Side-chain choices in a minibinder against a bacterial transferase

The starting design was a 73-residue minibinder that laid its second and third helices against a helical stretch of a transferase from Gammaproteobacteria. All structures and binding outcomes here were computed, and none was measured in an assay.

Target sequence: MESKFQRIILRCYLAVFCYRFFKNKNIKNFGFYSVKNASKVKVMGKLNINDGVYINGKGGVIFGDNVMLSAGCKIISTGLKINDNGFENKHILKEIKIGNNVQIGAGVIVLPGINICDNVVVGAGSVVSKNILDAGVYVGNPVRKIRSFN

Starting binder sequence: SKERAEYDRMINEFVKNNGISLAKLFTPKEQKFTMERMRAVAQIIKEEGVTSPEDINAVFKFGYALVKIALAQ

Here is the predicted structure of the unmutated complex.
Amino acid sequence: MESKFQRIILRCYLAVFCYRFFKNKNIKNFGFYSVKNASKVKVMGKLNINDGVYINGKGGVIFGDNVMLSAGCKIISTGLKINDNGFENKHILKEIKIGNNVQIGAGVIVLPGINICDNVVVGAGSVVSKNILDAGVYVGNPVRKIRSFN
Amino acid sequence: SKERAEYDRMINEFVKNNGISLAKLFTPKEQKFTMERMRAVAQIIKEEGVTSPEDINAVFKFGYALVKIALAQ
Repeated sequence: MESKFQRIILRCYLAVFCYRFFKNKNIKNFGFYSVKNASKVKVMGKLNINDGVYINGKGGVIFGDNVMLSAGCKIISTGLKINDNGFENKHILKEIKIGNNVQIGAGVIVLPGINICDNVVVGAGSVVSKNILDAGVYVGNPVRKIRSFN
Repeated sequence: SKERAEYDRMINEFVKNNGISLAKLFTPKEQKFTMERMRAVAQIIKEEGVTSPEDINAVFKFGYALVKIALAQ
């Protein structure tokens, strides 16, 4: 486990560079992460954030209560606009909504506009390219349910 | 709050002991930015149980260096 000195270094880094998230007492910081457009990211309850997490809030991001962001996952509310000839020099912005009691596995990518309902576990390495509207465990690219919760 | 007053006291001691004048170095907006982050550093010092004067000064120096980097970007 990391030393007291290493923990102080991490916490000072987050306090200076991720101040809005650092000062929120409901956010547990377990490593170095990046948040863009933090003012457009709403955290409605407890949120755990691990090493290497990237959150782009430009399109809006809402986290419910009891959400866990595992190491290296990416919450991306923006992308490049694409037409028949390639990509445009313009971004799409689509809000991401993540409900209550959600665990986002390590290395998962959540794409713009995605809605994840309450009581969901997304398996490591998955790409959430479509909404998850029923509780359960989801894996893959694109994600599919492999287990129901009752 | 009582905690904020204590943090401000810790910061004021740090800047005095290190010859730092925030008013000379920074605009009012930059001073606000700096004080917010330095209060967070003071909170970290308290919560982690850092008590020796040398260690307190070292943590504040580190935090202040990070603030200067953040303001330069």

Binder residues V41, I44, V59, F62, L66, V67 and A70 covered a largely nonpolar strip of the target made of I8, I9, C12, V16 and F17. Binder E47 and E48 formed salt bridges with target R11, and E48 also with R7. Further along, binder E36 and R37 rested against target Y19, and binder A40 against target F22. Each candidate was built from the current lead, initially this design, and compared with it. Substitutions always refer to the binder.

The first candidate carried I44Y+I69F, and its predicted affinity fell sharply. I44, on helix 2, had nestled among target I8, R11, C12 and F22, while I69, on helix 3, had only grazed target F17. The new complex could not be modelled reliably. A tyrosine ring may have been too bulky for position 44, though the phenylalanine could also have contributed.

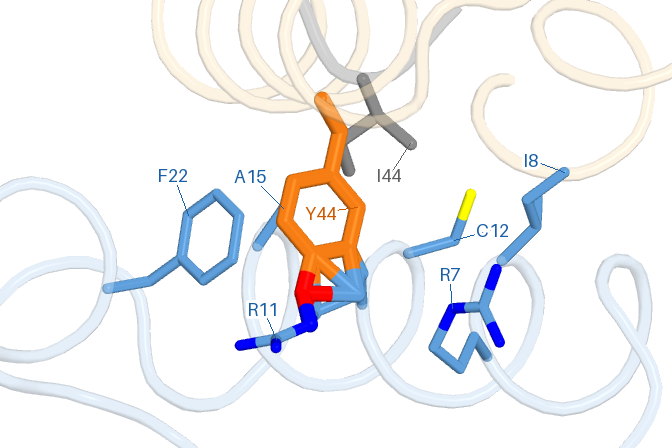
I44Y beside target I8, R11, C12 and F22, with the old side chain in gray, the new one in orange and target residues in blue. Only one of the repeated predictions is pictured each time, with dashes for its possible hydrogen bonds; the discussion ignores those that don't recur across predictions.

Predicted binding with I44Y+E48Q worsened greatly. The same tyrosine was now paired with a neutral glutamine, which could not keep the salt bridges from E48 to target R7 and R11. Again no dependable placement emerged, so the two effects could not be separated.

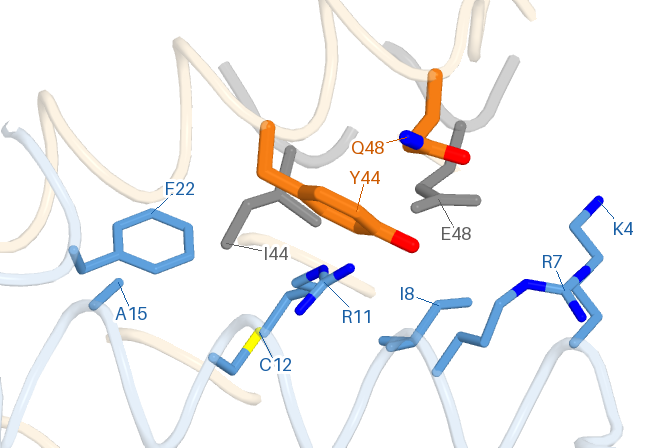
I44Y+E48Q with target K4, R7, I8, R11, C12 and F22.

Against the current lead, E47I+L66I was predicted to make a much poorer binder. Isoleucine at 47 gave up the salt bridge to target R11 and found no lasting partner. At 66, on helix 3, isoleucine still met target C12, V16 and F17. The lost charge pair was the visible cost, although isoleucine branches closer to the backbone than leucine and may have fitted less well.

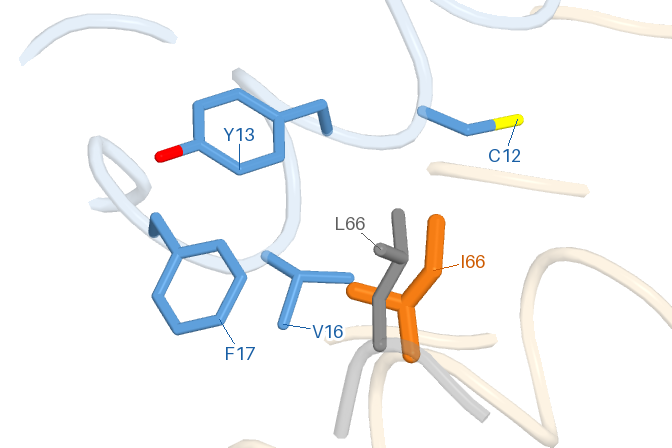
L66I with target C12, Y13, V16 and F17.

Computed affinity following E36Y+R37Y turned out lower. On helix 2, Y36 added a hydrogen bond to target Y19, and Y37 reached target A15 as well as V16 and Y19. Meanwhile binder V67 lost touch with target V16. The rings may have shifted how the binder sat; in any case, added contacts did not guarantee a better prediction.

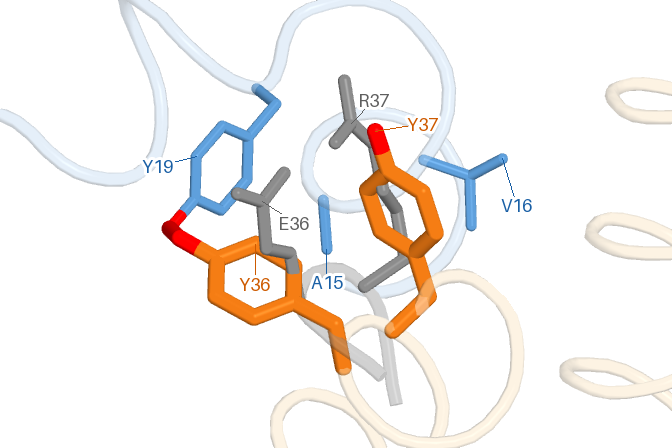
E36Y+R37Y with target A15, V16 and Y19.

With R37Y+I44T, modelled affinity dropped steeply, and the binder's position became uncertain. R37 had lain against target V16 and Y19. Because Y37 had been compatible with a defined complex in the previous candidate, suspicion fell on threonine, which is smaller and more polar than isoleucine and probably a poor match for target I8, C12 and F22.

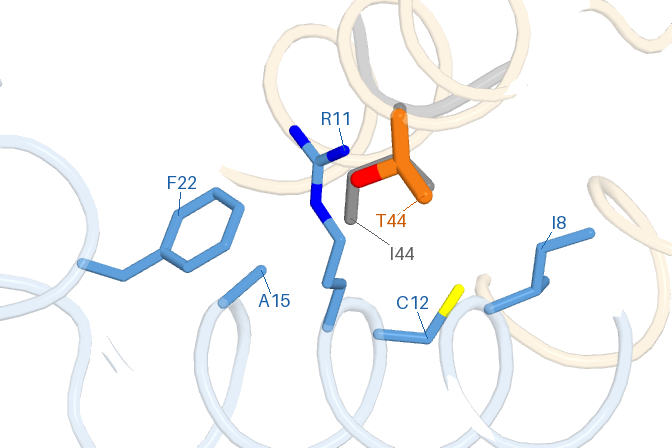
I44T with target I8, R11, C12, A15 and F22.

Binding with E48R+V59A was predicted to be far weaker. No trustworthy pose was available to inspect, but chemistry suggested two problems. Arginine put a positive charge where glutamate had paired with target R7 and R11, and alanine shortened the helix 3 side chain that had covered target I8.

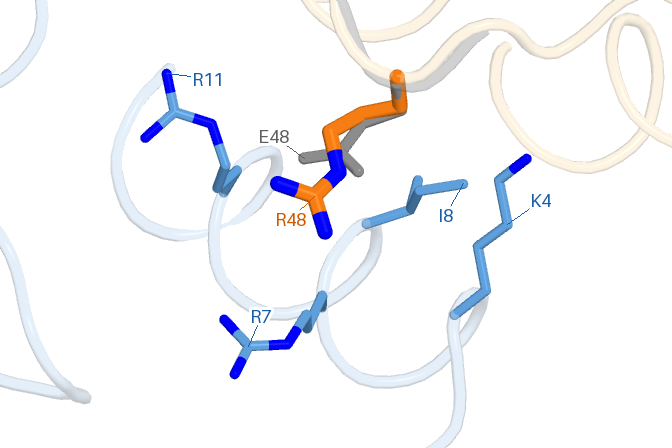
E48R with target K4, R7, I8 and R11.

Relative to the current lead, R37V+L66W was expected to bind much more poorly, and its placement was unresolved. Valine offered less reach than arginine toward target V16 and Y19. Tryptophan may have crowded the space that leucine had occupied between target C12, V16 and F17.

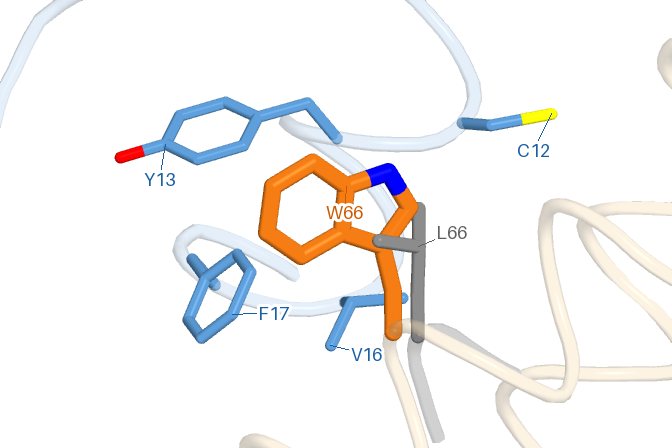
L66W with target C12, Y13, V16 and F17.

Predicted affinity after F62Y+Y64F came out higher. On helix 3, Y62 kept the ring's contacts with target I9 and C12, and its hydroxyl added a hydrogen bond to the backbone of I9. Binder L66 also gained target Y13. Position 64 had no persistent contact before or after, so Y62 was the likelier cause, though it was not tested alone. Both substitutions were carried forward in the new lead.

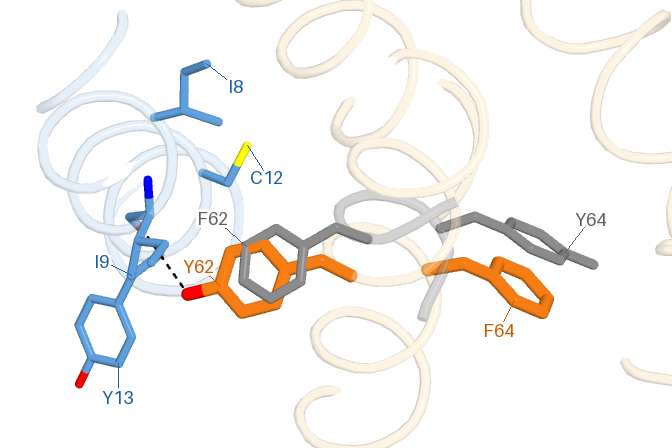
F62Y+Y64F with target I8, I9, C12 and Y13.

The next candidate introduced I44W+L66H, and its computed affinity fell a long way. Both positions had held aliphatic side chains against target C12 and its neighbours. With no credible complex to examine, one could only infer that tryptophan was too large, histidine too polar or wrongly shaped, or both.

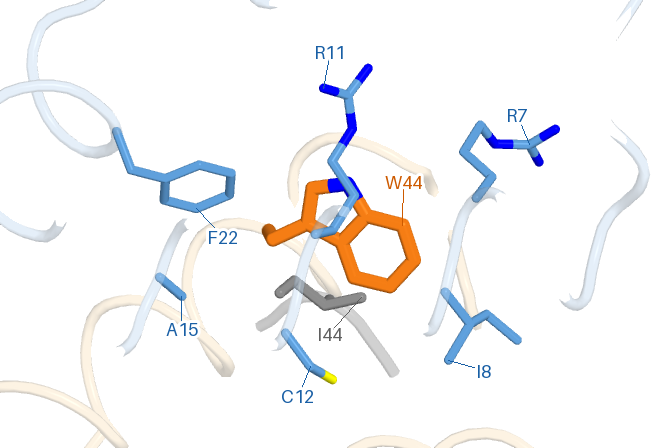
I44W with target I8, R11, C12, A15 and F22.

Modelled binding with I44W+L66F also worsened greatly, again without a settled pose. Offering nonpolar phenylalanine to target C12, Y13, V16 and F17 did not rescue the W44 design. Hydrophobicity alone evidently was not enough at this pair of positions, and size or shape probably mattered too.

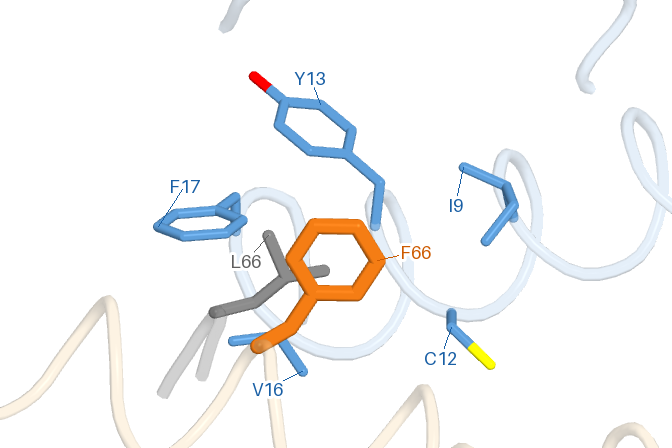
L66F with target I9, C12, Y13, V16 and F17.

Compared with the current lead, F33L+E48Q was predicted to be a poorer binder. F33, on helix 2, had only brushed target V16, and leucine made no regular contact. Q48 stayed against target R7 and I8 but lost K4 and the salt bridges to R7 and R11. This pointed to a role for the negative charge. The decline was milder than with I44Y+E48Q, which further implicated Y44 in that earlier result.

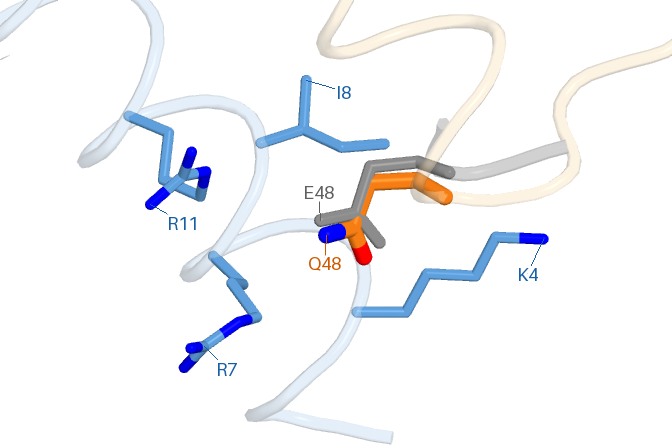
E48Q with target K4, R7, I8 and R11.

Expected affinity following I44L+Y62V was lower. L44 retained target R11, C12 and F22 but not I8, while V62 still touched target I9 and C12 without the hydrogen bond. Binder V41 lost target C12. New contacts from binder A40 to target A15 and Y19, and a hydrogen bond from binder R37 to the backbone of target V16, apparently did not compensate.

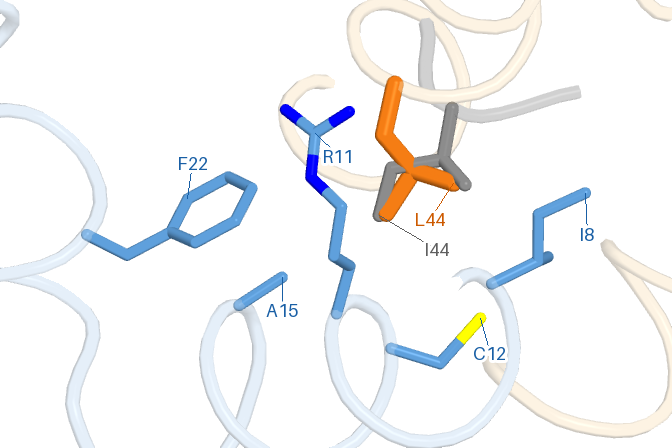
I44L with target I8, R11, C12, A15 and F22.

When D55R+V67I was introduced, predicted affinity held about steady. D55, on helix 3, had been at the edge of contact with target F5, and arginine found no consistent partner. I67 met target V16 as valine had, while binder I69 lost a contact with target F17. Both positions seemed tolerant of these changes, but the current lead was kept.

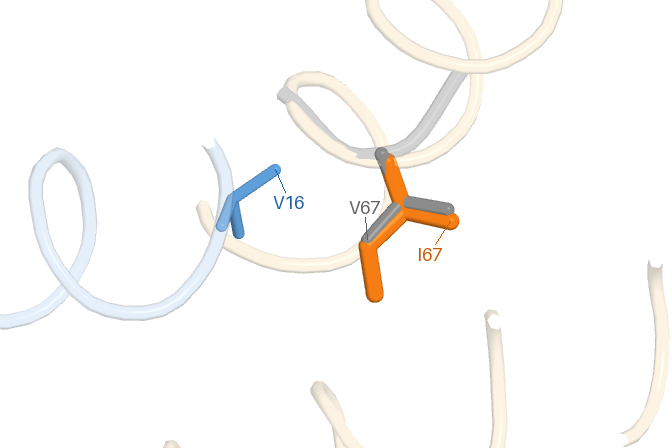
V67I with target V16.

Computed binding with V50L+A70K improved. In the loop between helices 2 and 3, V50 had scarcely reached target I8, and the longer leucine settled against it. K70 kept contact with target F17, plausibly through the nonpolar stem of lysine. Binder R37 also gained a hydrogen bond to the backbone of target V16. Fuller coverage of I8 was a reasonable explanation, but neither substitution was isolated. Both went into the new lead.

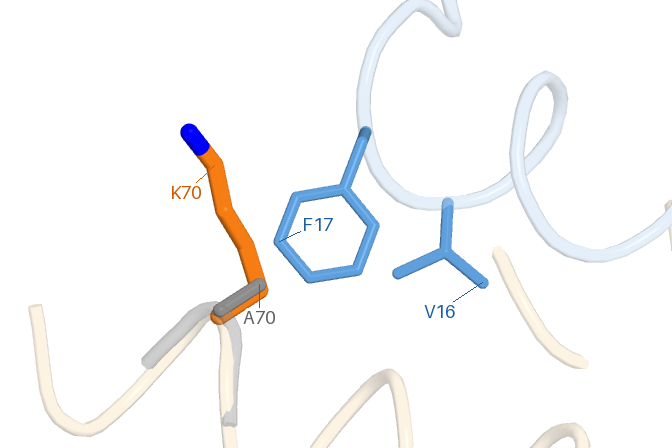
A70K with target V16 and F17.

Against that lead, I44E+L66E was predicted to give a far poorer binder, with no well-defined position on the target. Although position 44 bordered target R11, both sites faced mostly nonpolar side chains. Burying carboxylates there would strip them of water, a likely reason for the loss.

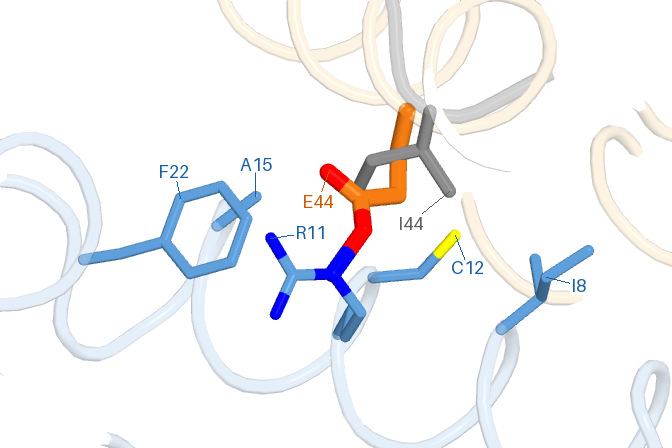
I44E with target I8, R11, C12, A15 and F22.

Modelled affinity following Y62V+G63V turned out much lower. This time V62 lost its hold on the target altogether. Position 63, where glycine had been just within reach of target V16, now met C12. Binder I44 lost target I8, binder L66 lost target C12, and the R37 hydrogen bond disappeared. Adding a side chain at 63 may have wedged the helices away from the target.

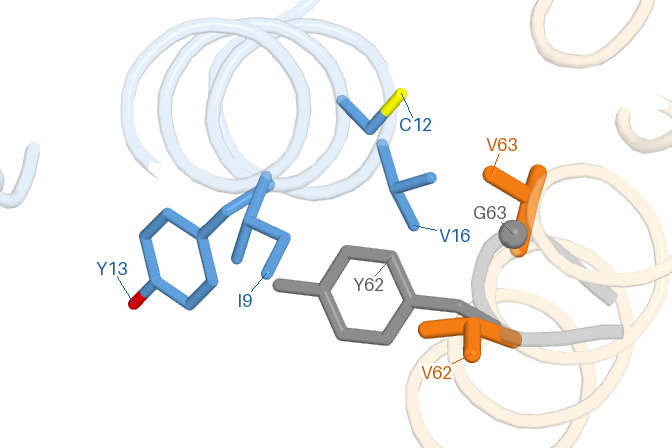
Y62V+G63V with target I9, C12, Y13 and V16.

Another candidate carried L50Y+K70G, and its predicted affinity dropped markedly. Y50 touched target K4 as well as I8, but binder I44 lost I8 and binder E36 lost target Y19. G70 hardly reached target F17. The larger loop residue may have displaced the binder, while glycine removed a side chain and could have loosened helix 3.

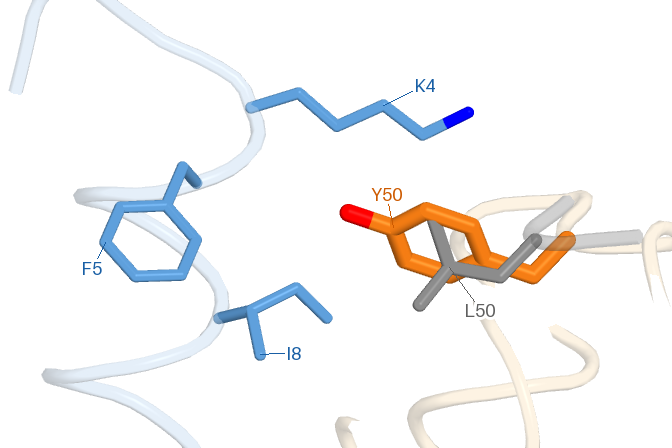
L50Y with target K4, F5 and I8.

Binding with Y62W+L66I was computed to be far worse. W62 kept target I9 but lost C12 and the backbone hydrogen bond, whereas I66 retained all of leucine's partners. Binder K70 gained target V16, but binder I44, E48 and I69 lost close packing with target I8, R7 and F17, respectively. A bulkier ring may have disturbed the fit, though L66I had also appeared in an earlier large decline.

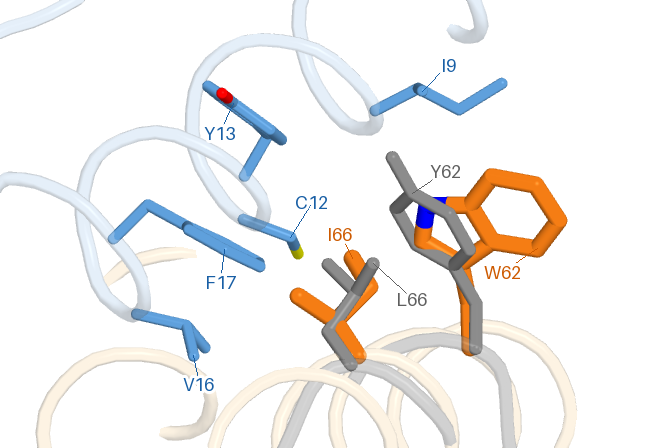
Y62W+L66I with target I9, C12, Y13, V16 and F17.

The best design overall was therefore the lead carrying V50L+F62Y+Y64F+A70K. It was predicted to bind far better than the starting design, and its interface was modelled with confidence.

Final binder sequence: SKERAEYDRMINEFVKNNGISLAKLFTPKEQKFTMERMRAVAQIIKEEGLTSPEDINAVFKYGFALVKIKLAQ

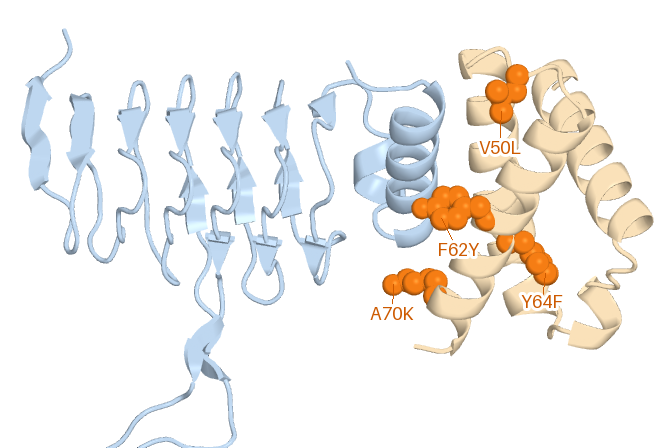
The final complex, with the target in pale blue, the binder in pale orange and the side chains that differ from the start as orange spheres.

For this target, the predictions favored a closely fitted aliphatic core, with binder I44 against target I8, R11, C12 and F22, and binder L66 against target C12, Y13, V16 and F17. Every candidate that changed either position fared worse, even with an isomer, although substitutions always came in pairs. Around that core, they favored a tyrosine at 62 hydrogen bonding to the backbone of target I9, leucine at 50 and valine at 59 covering target I8, and glutamates at 47 and 48 facing the target's arginines. The best design also had R37 at target V16 and Y19 and K70 at target F17, while position 67 accepted valine or isoleucine. The predictions argued against rings, polar groups or charges at 44 and 66, removing or reversing the negative charge at 47 and 48, valine or tryptophan at 62, and, more tentatively, added bulk at 63, tyrosine at 50 or glycine at 70.